# Designing a minibinder against an Rv0428c-like SH3 domain protein

The target is the histone acetyltransferase Rv0428c-like SH3 domain-containing protein, or possibly one domain of it.

Target sequence: MRLPEPGRRVVVRYLLPTGQATDALGELLSADAETVVVDGKRGIERIAVADIIAAKEVPPPPAPRRRRSGSGAPPAAG

Starting binder: PSAKEMLALIEAAKIIISLVNPQLAKEVTFTASNPKALLKEFKSTVNKWVKKGKISKQDAKSMIEVFKDYVEEYEEEEQ

Modelled complex:
Amino acid sequence: MRLPEPGRRVVVRYLLPTGQATDALGELLSADAETVVVDGKRGIERIAVADIIAAKEVPPPPAPRRRRSGSGAPPAAG
Amino acid sequence: PSAKEMLALIEAAKIIISLVNPQLAKEVTFTASNPKALLKEFKSTVNKWVKKGKISKQDAKSMIEVFKDYVEEYEEEEQ
Repeated sequence: MRLPEPGRRVVVRYLLPTGQATDALGELLSADAETVVVDGKRGIERIAVADIIAAKEVPPPPAPRRRRSGSGAPPAAG
Repeated sequence: PSAKEMLALIEAAKIIISLVNPQLAKEVTFTASNPKALLKEFKSTVNKWVKKGKISKQDAKSMIEVFKDYVEEYEEEEQ
């Protein structure tokens, strides 16, 4: 398994159509056999598993200052 | 910044490097004591690796962009 459970912060390195590699940083929202979804500062990124080179969990950022938490508190059960 | 904060930032930097070149991640050390200095040191280190042919310029750009995003999340704190 290359990725942790959803809710963890990850960096995903993947290939662009150009053949260049790039990275996505953010919260792992979901990961299945076809698609990994990362929610970062640039918004939600959907990455095809076939394009993924590598992925790893990163530490959560130190004590976020004014980050919203629980804004999805209304029954966002999956 | 606390030792915990700097450890998290440095760990993230090493993880980003490890996705590109695990050996460089194991070899690298960072001496910065605050997030802005660490980002600057990260950029300098990565660009040096490009000049030595250890990583591509494309990889360097992506690594810097991602780490900058990580550091910016921290730097958005209020004073």

All structures and binding outcomes here are computed rather than measured.

## Variant 1

The binder changes are A12E and L19E in helix 1, and E72P and E73F in helix 4. L19 nestles among target V11, R13 and A54–K56, and E73 pairs with target R9; A12 and E72 make marginal contact. Does the variant gain or lose predicted affinity?

Result: It loses heavily, and no reliable pose emerges. A buried charge or a helix-breaking proline could be responsible. The starting design stays.

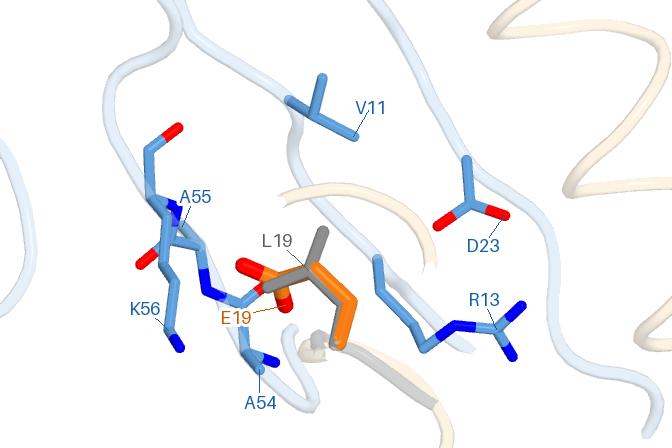
L19E overlaid on the earlier pose, old side chain gray and new orange, with target V11, R13, D23 and A54–K56 blue. These views use one predicted model apiece and draw its polar contacts as dashes; the text goes by what most predictions agree on, which may be fewer bonds.

## Variant 2

This variant combines E5D, V20A, K54L and D59E. E5 touches target P62, V20 and D59 meet target R13, and loop residue K54 has no lasting contact. How is the computed favourability of binding affected?

Result: It is essentially unaffected, and the changes are dropped. D5 and E59 keep their charges and partners, while the smaller A20 only grazes target R13.

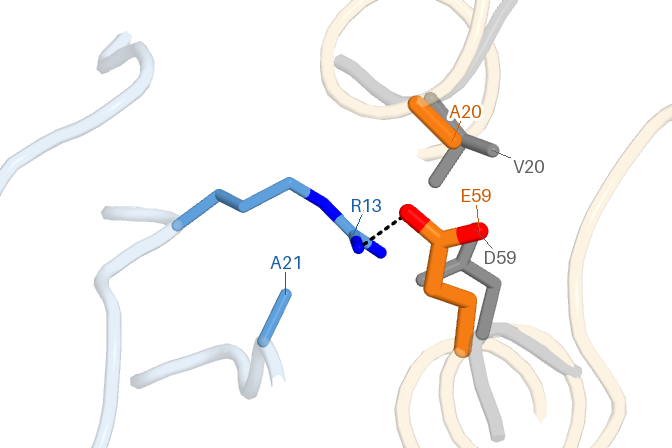
D59E and V20A beside target R13 and A21.

## Variant 3

V20D alters a contact with target R13, and E78Y replaces a helix 4 salt bridge to target R66. Is the variant predicted to bind less well?

Result: No, about as well, and neither change is kept. D20 gains a salt bridge to target R13, while Y78 merely brushes target R65. Gain and loss may cancel.

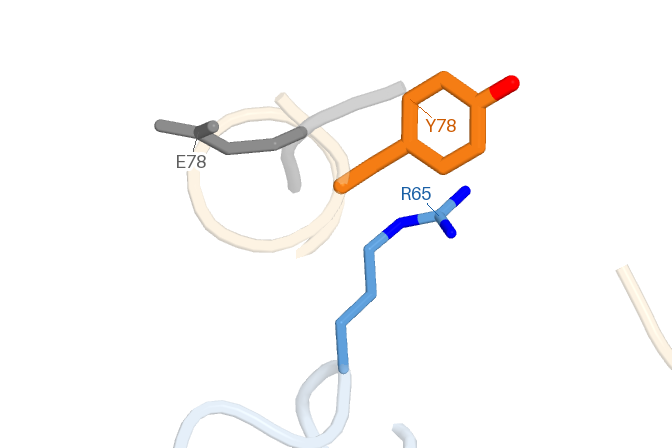
E78Y near target R65, with the old binder overlaid on the new pose.

## Variant 4

The changes are A8K, Q58N, E65R and Y74W. A8 grazes target P59 and P62, Q58 touches target Q20, E65 has no steady partner, and Y74 rests on target P62. Is predicted affinity gained or lost?

Result: It is gained, and all four changes carry forward. K8 meets target P59, and W74 covers target P61 and P62. N58 hydrogen-bonds to the target's A21 backbone. R65 bonds to target T22 and the D23 backbone, and lies against target R42 despite their like charges. Broad aromatic rings suit prolines, but no single change can be credited.

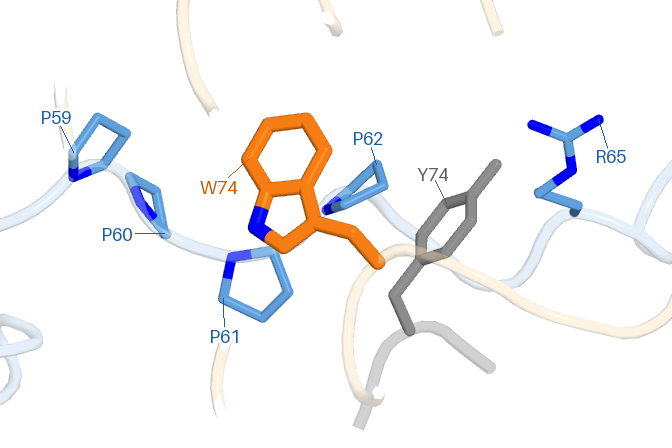
Y74W beside target P59–P62 and R65.

## Variant 5

V66T adds a hydroxyl where helix 4 rests on target D23 and L25. What happens to the modelled favourability of binding?

Result: It holds level, and V66 stays. T66 touches target V11 and D23, its valine-like shape probably preserving the fit.

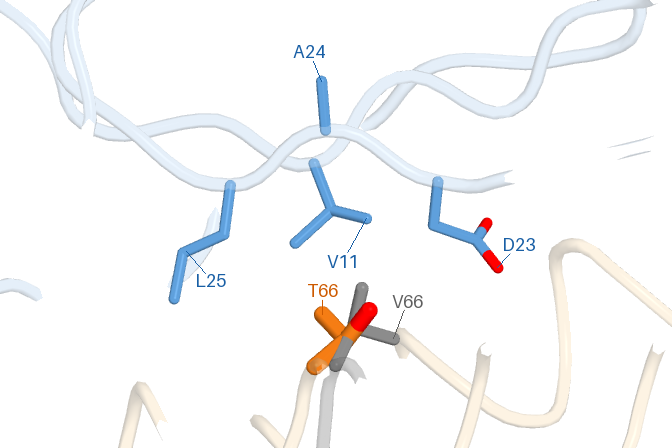
V66T among target V11 and D23–L25.

## Variant 6

V66T, facing target D23 and L25, now joins S18E, which replaces a helix 1 serine hydrogen-bonded to target K56. Is weaker binding expected than for the best design so far?

Result: No, about the same, so neither is adopted. E18 forms a salt bridge with target K56 and T66 sits as before, but binder Y70 loses its packing against target P59. The ion pair may scarcely repay the cost of shedding water.

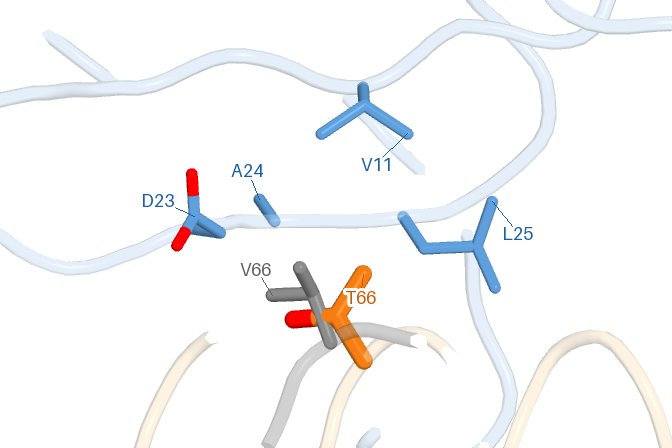
V66T with target V11 and D23–L25.

## Variant 7

This variant carries E11M, A12L, R65K and E73D. E11 touches target P59, A12 grazes target V58 and P59, R65 engages target T22, D23 and R42, and E73 meets target R9, K41 and P61. Does it gain or lose predicted affinity?

Result: It loses, and is set aside. M11 and K65 keep their partners, and L12 presses on target V58. D73 pairs with target R9 and K41 but leaves P61. These contacts do not clearly explain the loss.

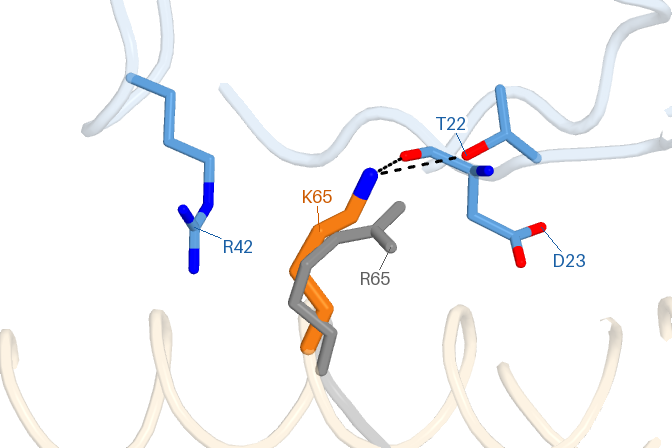
R65K beside target T22, D23 and R42.

## Variant 8

N58M and E72A replace helix 4 residues that bond to the target's A21 backbone and K41, respectively. How does the computed favourability of binding respond?

Result: It hardly moves, and the changes are dropped. Both bonds vanish, though M58 still touches target Q20, suggesting that neither bond is essential.

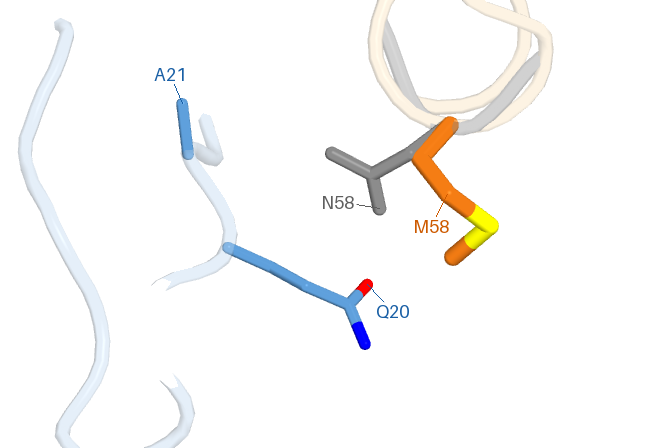
N58M near target Q20 and A21.

## Variant 9

E73D and E77A both lie late in helix 4. E73 pairs with target R9 and touches K41 and P61; E77 has no steady partner. Would modelled binding be weaker?

Result: No, it would be stronger, and both changes are kept. D73 forms salt bridges with target R9 and K41, while A77 settles against target P62, whose nonpolar ring plausibly suits a methyl group.

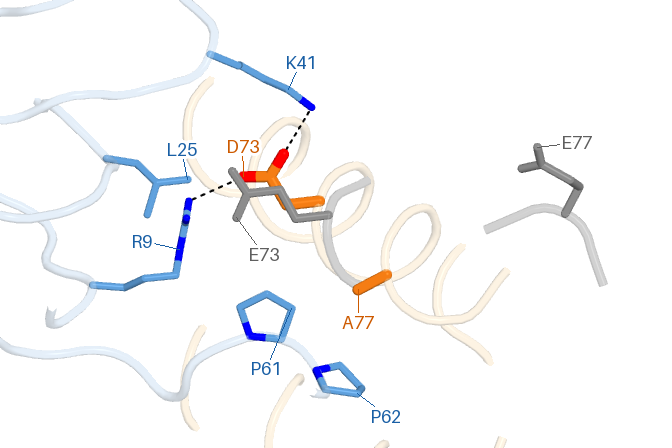
E73D and E77A with target R9, K41, P61 and P62.

## Variant 10

K8F and E78A replace residues resting on target P59 and P62, respectively. Is there a gain or loss in predicted affinity?

Result: Neither, so the best design so far stands. F8 still covers target P59, while binder positions 77 and 78 loosen from target P62. The aromatic ring may compensate.

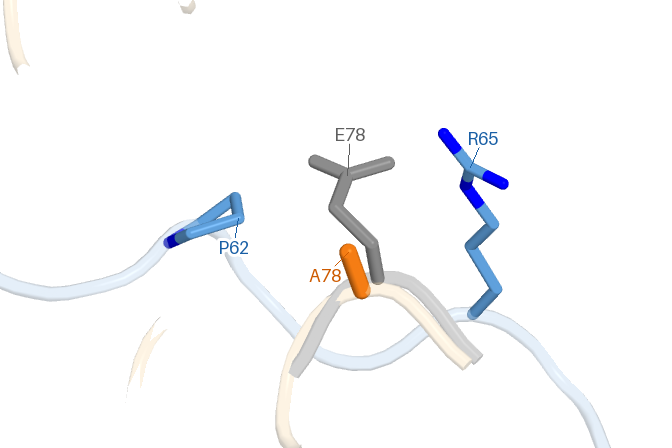
E78A near target P62 and R65.

## Variant 11

A77E restores glutamate where alanine touches target P62. How is the predicted favourability of binding affected?

Result: It goes down, so A77 stays. E77 leaves target P62 and only skims P64 and R65. Because binder D73 remains, this isolates a benefit from alanine, probably its close nonpolar fit.

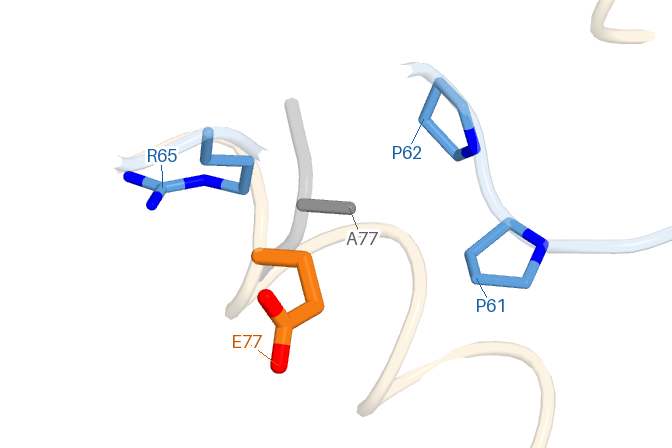
A77E beside target P61, P62 and R65.

## Variant 12

V20Y enlarges a residue touching target R13, and D69Q neutralizes one that touches target K41 and pairs with R42. Is the variant expected to bind less well?

Result: Yes, far less well, and it is discarded. Y20 hydrogen-bonds to target D23, and Q69 shifts to target L25, giving up the salt bridge. Binder L19 loses target R13, and binder N58 and S62 lose their bonds to the target backbone. Crowding, lost charge pairing or both could be the cause.

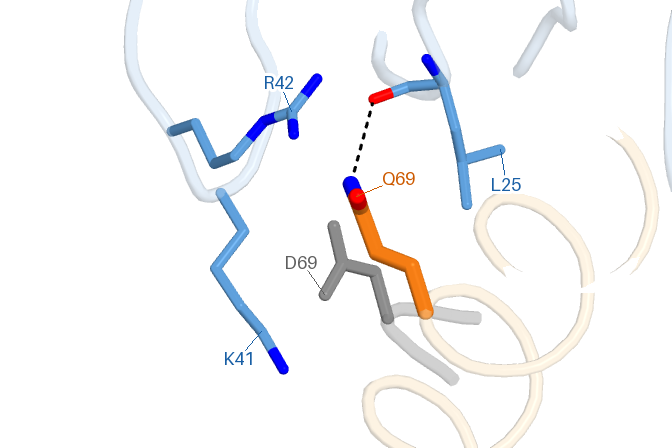
D69Q among target L25, K41 and R42.

## Variant 13

A77P replaces the helix 4 alanine lying against target P62. Does predicted affinity rise or fall?

Result: It falls, and A77 remains. P77 makes no lasting contact, perhaps because proline distorts the end of the helix.

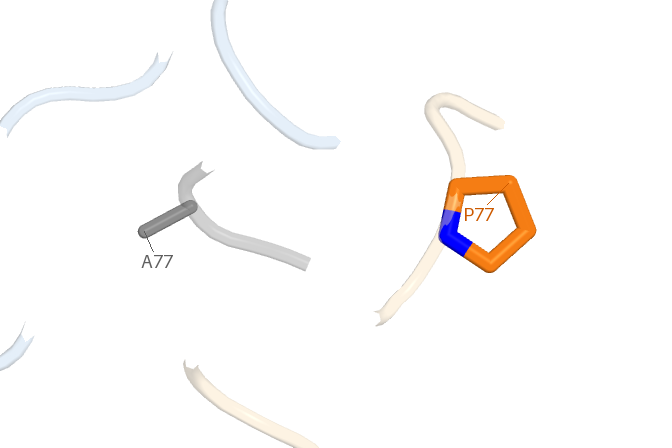
A77P, with the old binder overlaid on the new pose.

## Variant 14

V66I lengthens a side chain now touching target V11, D23 and L25. What does it do to the computed favourability of binding?

Result: Very little, and V66 stays. I66 keeps the same partners, so this site seems to tolerate several β-branched residues.

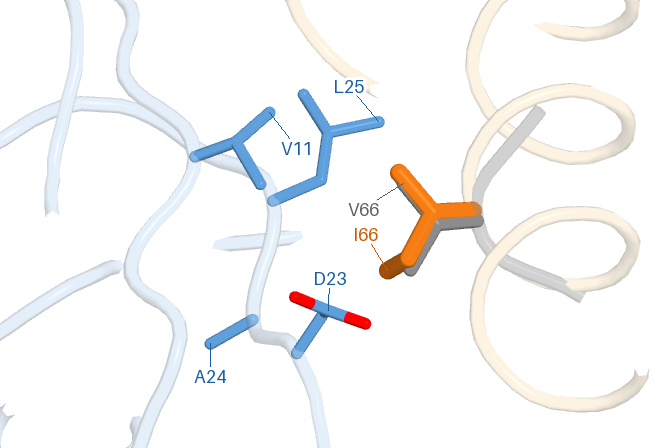
V66I among target V11 and D23–L25.

## Variant 15

The changes are E11M, S18T, S62T and D69V. E11 touches target P59, S18 bonds to target K56, S62 to target T22 and D23, and D69 to target R42. Would predicted binding be weaker?

Result: Yes, much weaker, with no dependable pose, and nothing is kept. Threonine may crowd a snug serine site, or the salt bridge at position 69 may be missed; the effects cannot be separated.

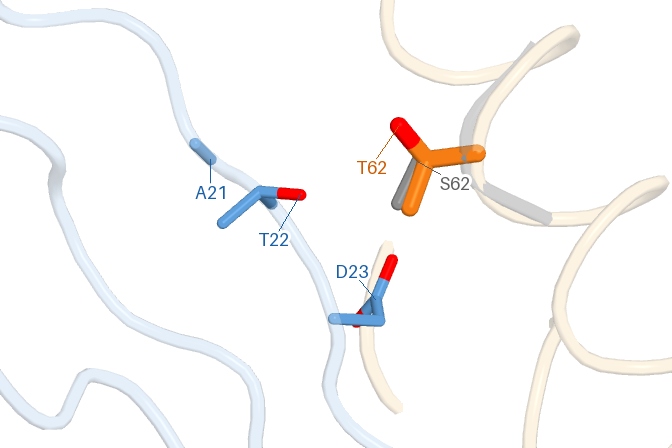
S62T overlaid on the earlier pose, beside target A21–D23.

## Variant 16

N58Q restores glutamine where asparagine touches target Q20 and bonds to the A21 backbone. Is modelled affinity gained or lost?

Result: Neither, and N58 stays. Q58 keeps the packing without the bond, while binder W74 also reaches target P60. That hydrogen bond again looks dispensable.

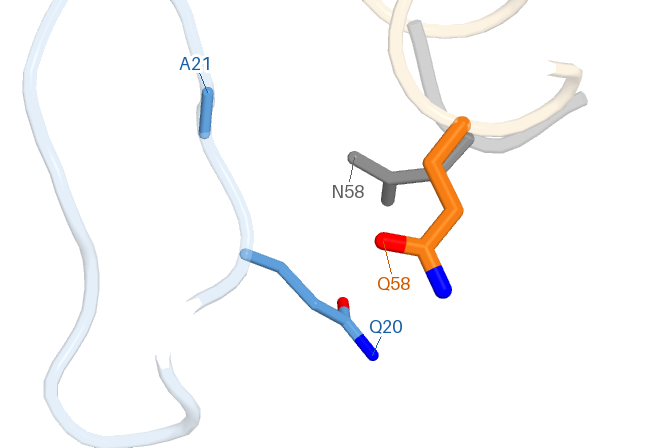
N58Q near target Q20 and A21.

## Variant 17

E78L replaces a glutamate resting on target P62 at the end of helix 4. How is the predicted favourability of binding affected?

Result: It goes up, and the change is kept. L78 lies against target P62, and binder W74 extends to target P60. A hydrophobic side chain probably suits these prolines better than a charged one.

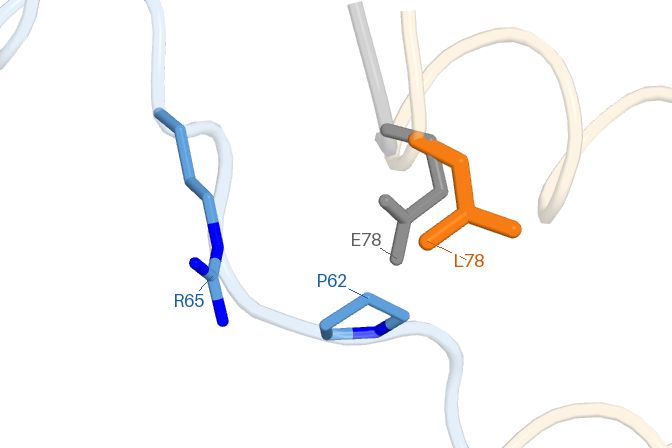
E78L beside target P62 and R65.

## The overall best design

Variant 17 is best, with far better predicted binding than the start. It carries A8K, Q58N, E65R, E73D, Y74W, E77A and E78L.

Final sequence: PSAKEMLKLIEAAKIIISLVNPQLAKEVTFTASNPKALLKEFKSTVNKWVKKGKISKNDAKSMIRVFKDYVEDWEEALQ

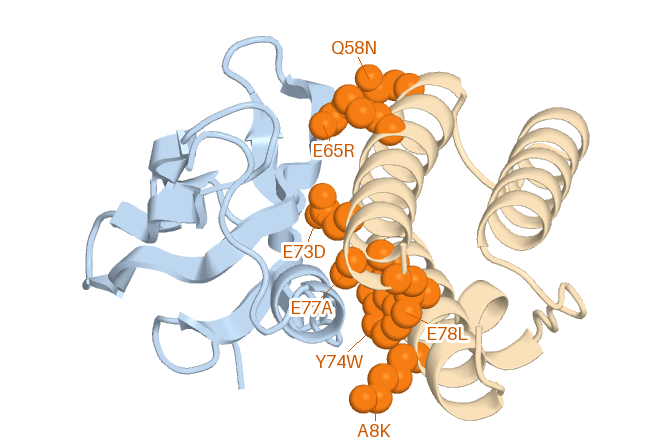
The final complex, target pale blue and binder pale orange, with changed side chains as orange spheres.

## What this target wants

The predictions favour nonpolar cover for the target's P59–P62 loop, supplied chiefly by binder Y70, W74, A77 and L78. Single changes support alanine at 77 and leucine at 78. On the target's strands, the best model places hydrophobic I15, L19 and V66, with small hydrogen-bonding serines at 18 and 62.

Acidic binder residues meet the target's positive charges: D59 with R13, D69 with R42, and D73 with R9 and K41. Binder positions 58, 66 and 72 tolerate some variation.

The predictions disfavour glutamate or proline at 77. Charge at 19, proline at 72, bulk at 20 or 62, and loss of the acid at 69 also warrant caution, though each appears only alongside other changes.